# Edits to a nanobody directed at Cas6/Cmx6

The target is the bacterial type I-MYXAN CRISPR-associated protein Cas6/Cmx6, or possibly one domain of it. Its modelled site spans helices, strands and loops, and mixes charged side chains with glycines and nonpolar residues.

Target sequence: MYWQETSHETKAVRDDVIDVAFSIACRTLPVDHAWVLSRAVLEVLPWLAEEGGAGVHTIHVAESGNGWMRPEGGDALLYLSRRTRLTLRVPRRRLEDTRRLSGHRLDIDGHSLAVGEGAERALATNPAVFARYIVTEGAVDESAFLAQAHAALRAMGVSPRKMLCGIEHTIRTPDAALRTRSLMVADLSPEESVALQAEGLGPERTLGCGLFLPHKDIREISPTGPGLE

Starting nanobody: EVQVVESGGGLVQPGGSLRLSCAASGFTFPFSFYAIGWYRQAPGNQHERVAIIVSTVLKDYPDSVKGRFTISRDNAKNTGYLQMNSLKSEDTAVYYCAAIDRRSSSERYWGQGTQVTVSS

Co-folded model of the target and the binder:
């Protein structure tokens, strides 16, 4: 039974899905790395394709204010910091299997990514969560996308009271281009927040789609938002 | 309850082709939430995954069948397919389809299997 305690400590919140965050040694990656990263990880951990709830987070860094304000045509590289992690979302029962990624050197389109030690991370209980990519599955506009998302959230027992979606982004694969939109879901209970993170939304989890992470409350948006952490 | 039913097995000569189907029903969530895997087992062996399709774009095969087998799915018909070309005697096995819940439960729903025999 879920506790209706107002404490931020959640004793009744599920813990059957976790993140494993790996330290990495990698200076640069292509900006559009979702496909190649997914393939590289699946080569080492082929069981990920069969595990429910399992996914590979894409790697992101804060956008360079200088680079953004002065676009460099043809620049398609991320420059990673020492804080940058490769994070996999997996069932807890797969923790030791996931740790086998440590010590591997992944080839990401000619960029070497050495995988260090992995640390278990519990899913956050934040009342707002954000997924950078949700596959649109044929939704023609924001309204259709939000209606599809609302229905899927209701089906998993999440009562979506506040949602925002972002601009469309395309993830390239050899067989197709996947159209996606970002999605923020707010005003979640701790149980709902963890459930949404654990269950995810839509397909392509191993490409970094449908994976929610903690987000700052919309009221506290600042220049140092999620992109700078 | 989720159920899957295989069909399309049979006897074929080496070099021949077969197309297996995996018809699925009883879903609590849309069929797109499920990966479709094909597995095979010969007598005395442990089963081997020969194909998986997580989505219309993410597919994987072991080296033993890569280039000869093609997995696909038609989400409108709740059906997965395995096209098997250039069949060899070593492909003789019972082939099983599994629907795999890609959400946190990781529940797997197996079919009864369909026999594929490649005459030597």
């Amino acid at each position: 039974m879920y506790w209706q305690e107002t404490s931020h400590e959640t004793k009744a919140v599920r813990d059957d899905v976790i993140d494993v965050a790996f330290s990495i040694a990698c200076r640069t990656l292509p900006v559009d790395h979702a496909w190649v990263l997914s393939r590289a990880v699946l080569e080492v951990l082929p069981w990920l394709a069969e595990e429910g709830g399992a996914g590979v987070h894409t790697i992101h860094v804060a956008e360079s204010g200088n680079g953004w304000m002065r676009p460099e045509g043809g620049d398609a590289l991320l420059y990673l910091s020492r804080r940058t992690r490769l994070t996999l979302r997996v069932p807890r029962r797969r923790l030791e299997d996931t740790r086998r990624l440590s010590g591997h050197r992944l080839d990401i389109d000619g960029h070497s990514l050495a995988v260090g030690e992995g640390a278990e991370r519990a899913l956050a209980t934040n009342p707002a969560v954000f997924a950078r990519y949700i596959v649109t599955e044929g939704a023609v506009d924001e309204s259709a996308f939000l209606a599809q998302a609302h229905a899927a959230l209701r089906a998993m027992g999440v009562s979506p009271r506040k949602m925002l979606c972002g601009i469309e982004h395309t993830i390239r694969t050899p067989d197709a281009a996947l159209r996606t939109r970002s999605l923020m879901v707010a005003d979640l209970s701790p149980e709902e927040s963890v459930a949404l993170q654990a269950e995810g939304l839509g397909p392509e989890r191993t490409l970094g789609c449908g994976l929610f992470l903690p987000h700052k409350d919309i009221r506290e948006i600042s220049p140092t938002g999620p992109g700078l952490e | 309850e989720v159920q899957v039913v295989e069909s399309g097995g049979g006897l074929v000569q080496p070099g021949g082709s077969l197309r297996l189907s995996c018809a699925a029903s009883g879903f609590t969530f849309p069929f797109s939430f499920y990966a479709i895997g094909w597995y095979r087992q010969a007598p005395g062996n442990q089963h081997e995954r020969v194909a998986i399709i997580v989505s219309t774009v993410l597919k994987d095969y072991p080296d033993s069948v890569k280039g000869r087998f093609t997995i696909s799915r038609d989400n409108a018909k709740n059906t997965g397919y395995l096209q098997m070309n250039s069949l060899k005697s070593e492909d003789t096995a019972v082939y099983y389809c599994a629907a795999i819940d890609r959400r946190s439960s990781s529940e797997r729903y197996w079919g009864q299997g369909t026999q594929v025999t490649v005459s030597s």

Residues are numbered sequentially along each chain, not by an antibody scheme. All structures and binding effects here are model predictions, and experiments might show otherwise. The starting nanobody, which the calculation cannot place reliably on the target, is the first running best.

1. The first mutant combines L58P in CDR2 with I100M in CDR3, where neither original residue has assignable contacts. The pair is disfavored by the calculation. Placement remains uncertain, so contacts cannot explain the loss or attribute it to either edit.

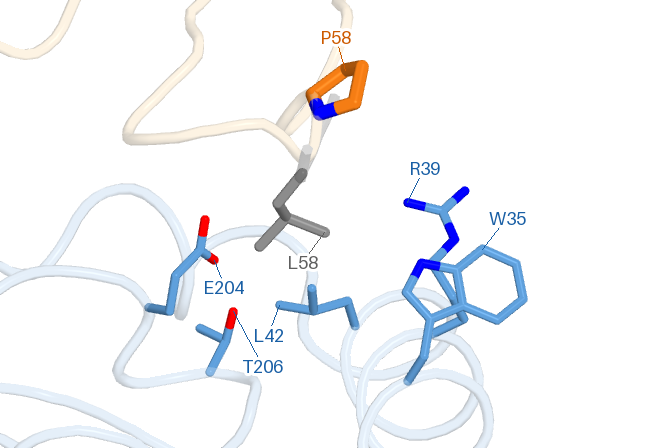
L58P near target W35, R39, L42, E204 and T206, with the old side chain gray, the new one orange and target residues blue. Here and below, any dashes link polar atoms that lie close in one sampled model; the description keeps to bonds found in a majority of the models.

2. T56S removes a methyl group from a CDR2 residue with no established target partner. The result is a large predicted gain, and this mutant becomes the running best. The nanobody now adopts a defined pose, although S56 makes no consistent contact. The effect may be indirect, perhaps through the shape of the loop.

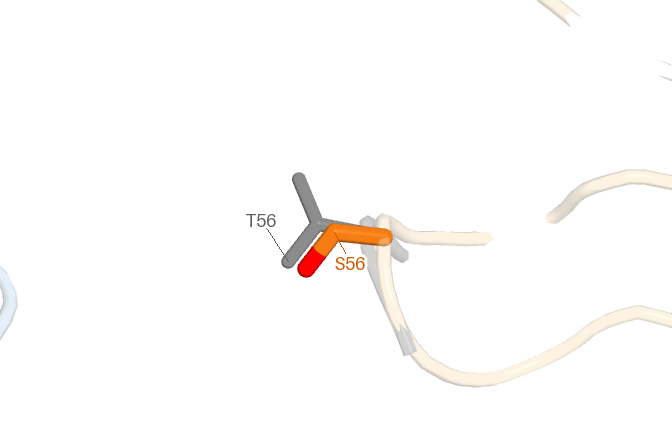
The T56S edit, with no target residue near enough to draw.

3. I100V shortens a CDR3 side chain that rests against target E50. This edit is expected to hurt badly. No reliable pose remains, suggesting that the extra carbon of isoleucine matters for the fit against the glutamate.

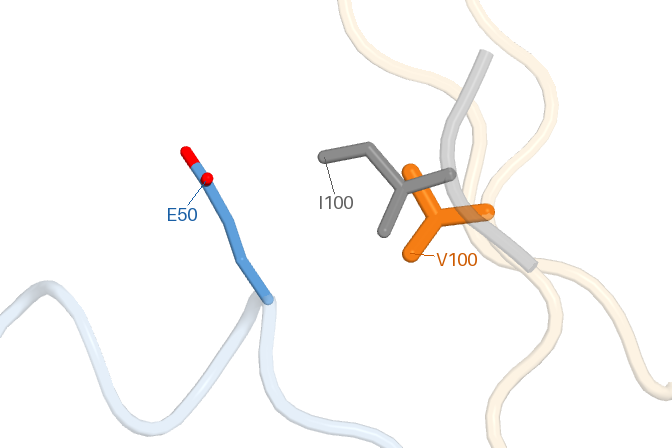
I100V beside target E50.

4. R108N replaces a CDR3 arginine that lies against target E50, forms salt bridges with E50 and E51, and sits near the like-charged R94. The calculation strongly disfavors it. The binder loses its defined position, probably because short, neutral asparagine cannot replace the charge pairing.

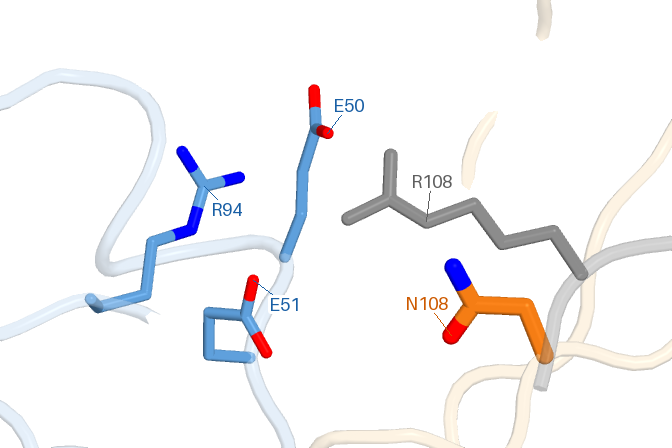
R108N with target E50, E51 and R94.

5. In CDR2, D60F puts an aromatic ring in place of an aspartate that forms a salt bridge with target R39. A large predicted loss follows. The mutant has no dependable pose, consistent with the value of a negative charge opposite that arginine.

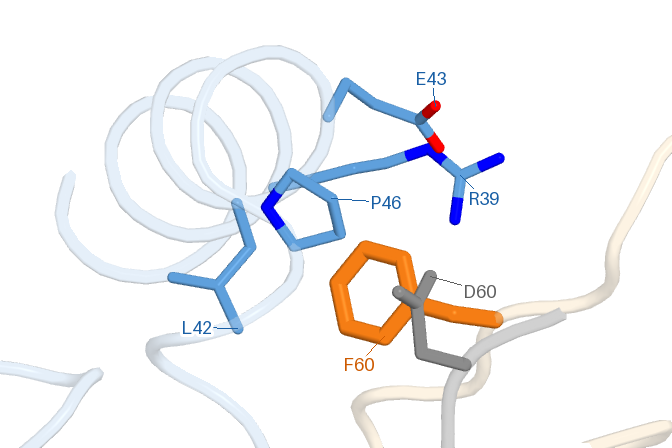
D60F near target R39, L42, E43 and P46.

6. S105G removes the side chain of a CDR3 serine that only grazes target R93. It is predicted to be very harmful. Placement becomes uncertain, which so slight a contact does not explain; glycine may make the loop too flexible.

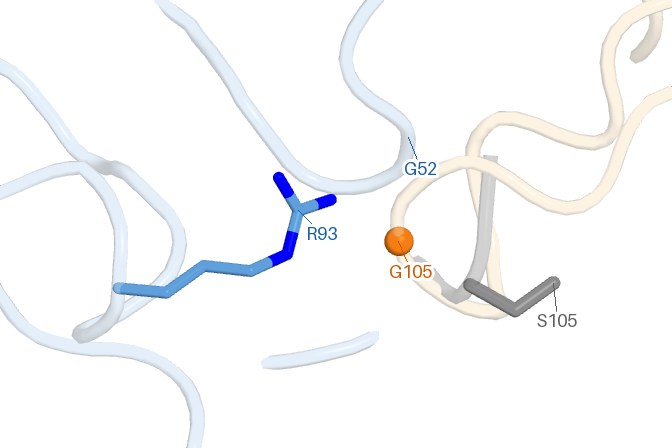
S105G with target G52 and R93.

7. D60Y exchanges the aspartate paired with target R39 for tyrosine. This mutant is heavily disfavored. No clear pose emerges, and the likely reading is that a hydroxyl on a bulky ring is no substitute for a carboxylate.

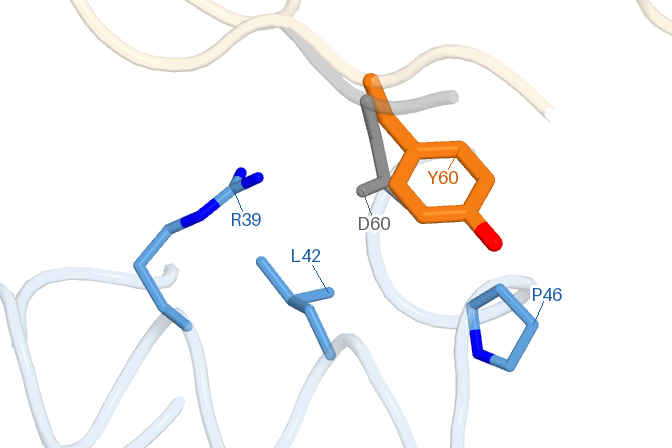
D60Y near target R39, L42 and P46.

8. F33N and D60F together alter a CDR1 residue with no persistent target contact and the aspartate that pairs with target R39. The combination is expected to hurt. A pose survives, with F60 against target R39, L42 and E43, and N33 brushing G202 and P203. Binder S56 gains hydrogen bonds to target E204, binder L58 moves from target T206 to R39, and binder R49 loses its hydrogen bond to the target P46 backbone. F33N appears to soften the loss seen with D60F alone, but the new packing seemingly cannot replace the salt bridge.

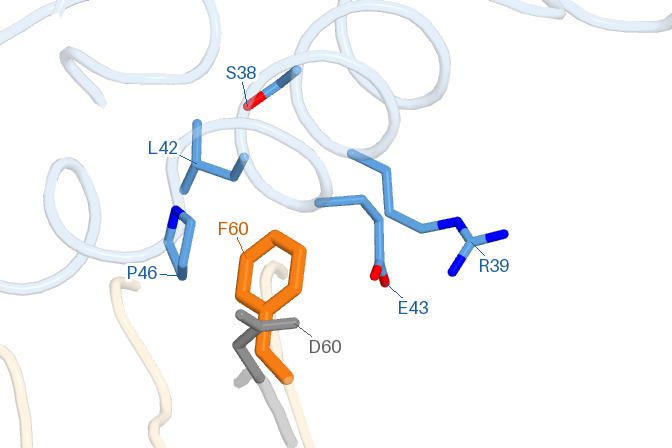
D60F among target S38, R39, L42, E43 and P46.

9. S106G changes a CDR3 serine that sits against target E51 and hydrogen bonds to both E51 and the G52 backbone. The predicted loss is large. The binder no longer settles in place, plausibly because glycine lacks the hydroxyl and loosens the loop.

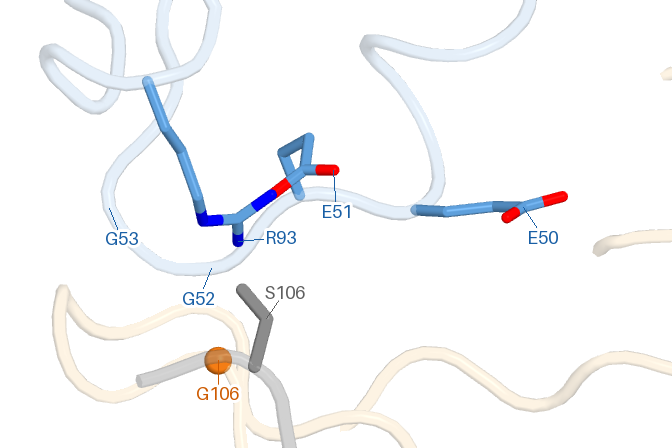
S106G with target E50, E51, G52, G53 and R93.

10. This mutant joins S56N, at a position without a lasting contact, to R108N, at the arginine paired with target E50 and E51. Together they are predicted to be very harmful. No pose can be trusted. Since R108N does the same alone, the effect of S56N is unresolved.

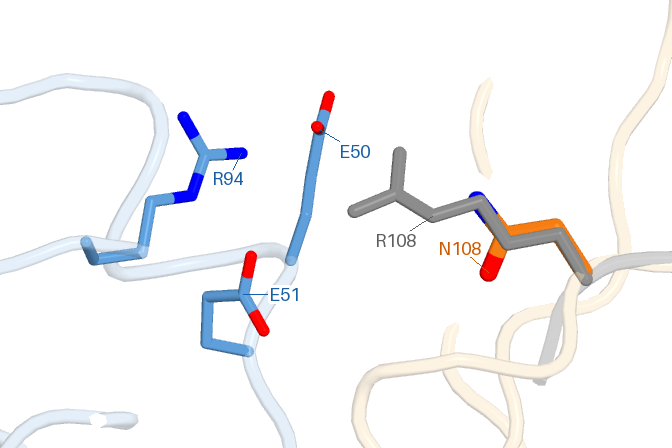
R108N laid onto the earlier design's pose, with target E50, E51 and R94.

11. F33N is paired with D101L in CDR3. Binder F33 has no regular partner, and D101 lightly contacts target G52. The calculation favors this mutant, and both edits enter the running best. N33 still lacks a steady contact and L101 still only skims G52, but binder R103 gains a backbone-to-backbone hydrogen bond with target G53 and a salt bridge with E199. The edits may help by reseating CDR3, although neither can be credited separately.

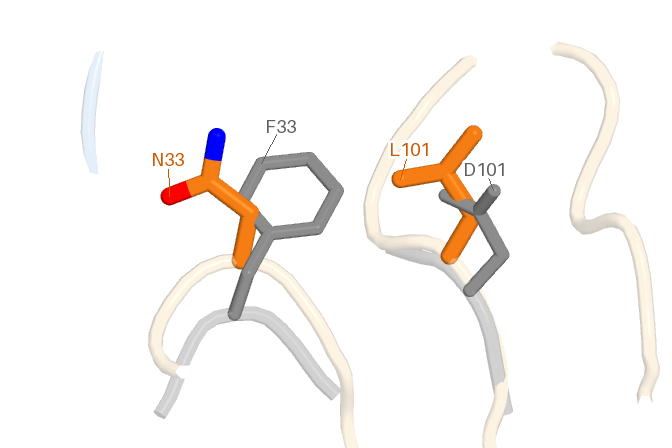
D101L and F33N, with no target residue near enough to draw.

12. D60F is applied to the new running best, in which D60 still pairs with target R39. The outcome is a large predicted loss. The pose becomes undefined, again pointing to the salt bridge. This mutant differs from mutant 8 only by D101L, so any cushioning by N33 depends on the surrounding sequence.

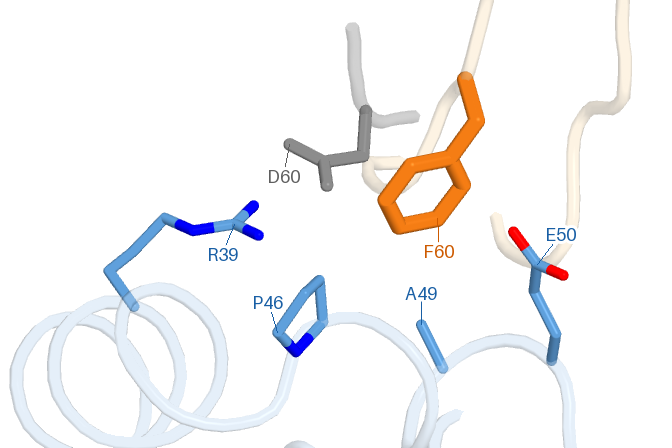
D60F near target R39, P46, A49 and E50.

13. R108N now replaces an arginine that lies against target E50 and forms a salt bridge with it, still close to R94. It is expected to hurt greatly. The pose shifts, leaving N108 without a stable contact. Binder Y39 loses its hydrogen bond to target E50, and binder R49 loses its packing on E50 and its bond to the P46 backbone. Binder F29 instead meets target A152, A155 and M156. The arginine therefore seems to help hold the nanobody around E50.

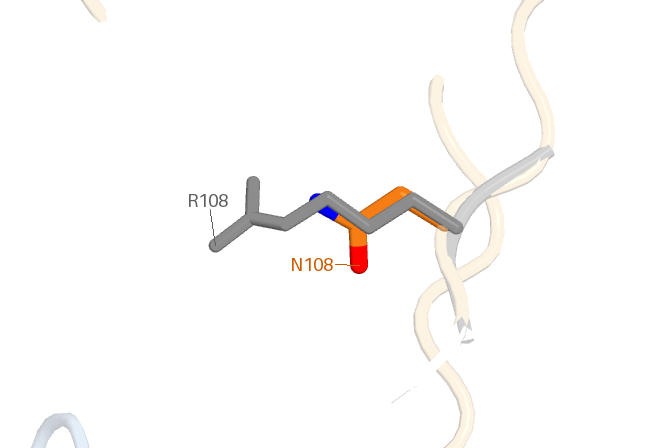
R108N with the old binder laid onto the new pose and no target residue near enough to draw.

14. R103N changes the CDR3 arginine that has a backbone hydrogen bond with target G53 and a salt bridge with E199. The edit is predicted to be helpful and is carried into the running best. N103 keeps the backbone bond and gives up the salt bridge. Contacts alone do not explain the gain, though a smaller side chain may fit this part of the loop more easily.

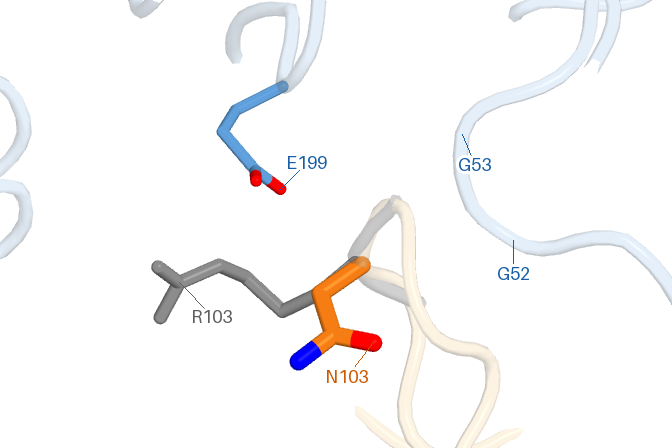
R103N with target G52, G53 and E199.

15. S104F replaces a CDR3 serine that hydrogen bonds to target R14 and E199, and also reaches E199 through its backbone. The mutant is strongly disfavored by the calculation. It cannot be placed reliably, probably because phenylalanine removes the hydroxyl and crowds a polar contact.

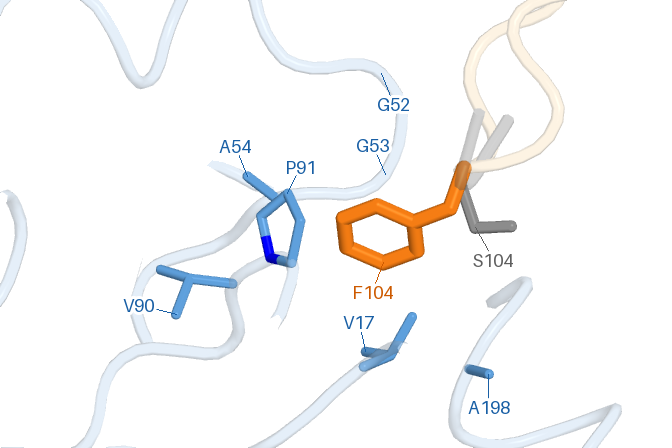
S104F near target V17, G52, G53, A54, V90, P91 and A198.

16. S55Y and R102P alter a CDR2 serine that hydrogen bonds to target E204 and a CDR3 arginine that lies across target G52 and P203. The pair brings a large predicted loss. No convincing pose remains. Tyrosine's bulk or proline's constraint on the backbone could be responsible, and the two cannot be separated.

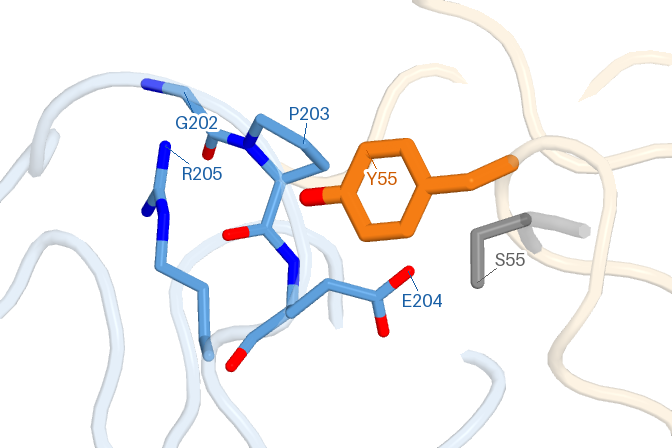
S55Y laid onto the earlier design's pose, with target G202, P203, E204 and R205.

17. V54G removes a CDR2 side chain resting on target A49, while S105Y enlarges the serine that grazes target R93. These edits are expected to hurt severely. The binding position is again uncertain. Lost nonpolar packing and added bulk in CDR3 are both plausible causes, and neither is isolated.

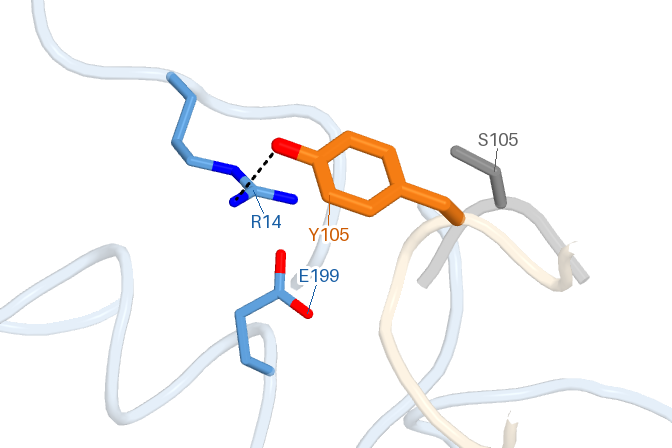
S105Y with target R14 and E199.

The overall best is mutant 14, which carries F33N, T56S, D101L and R103N. It represents a large predicted gain over the start, and its interface is modelled with confidence.

Final sequence: EVQVVESGGGLVQPGGSLRLSCAASGFTFPFSNYAIGWYRQAPGNQHERVAIIVSSVLKDYPDSVKGRFTISRDNAKNTGYLQMNSLKSEDTAVYYCAAILRNSSSERYWGQGTQVTVSS

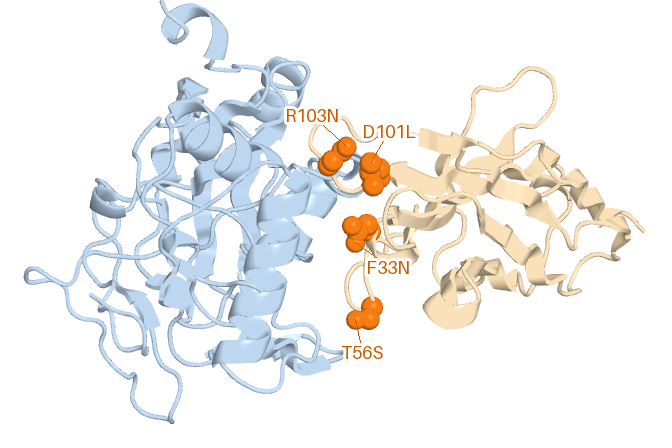
The final complex, with the target pale blue, the binder pale orange and side chains that differ from the start as orange spheres.

The predictions favor a binder that surrounds target E50, with salt bridges from R108 and framework R49, a hydrogen bond from framework Y39, and packing from I100. They also favor an acidic residue at binder position 60, opposite target R39. Small hydroxyl side chains supply further hydrogen bonds: S106 to target E51 and G52, S104 to target R14 and E199, and S55 to target E204. Packing comes from binder I52 and V54 at target A49, binder V57 at target T173, L178 and E204, and binder R102 at target G52 and P203. Of these binder positions, only 60, 100, 104, 106 and 108 are tested by single edits.

The favored changes leave those residues intact and mostly lie beside them: serine at 56, asparagine at 103, where the backbone makes the contact, and N33 together with L101. The predictions argue against aromatic rings at 60 or 104, glycine at 105 or 106, valine at 100 and asparagine at 108.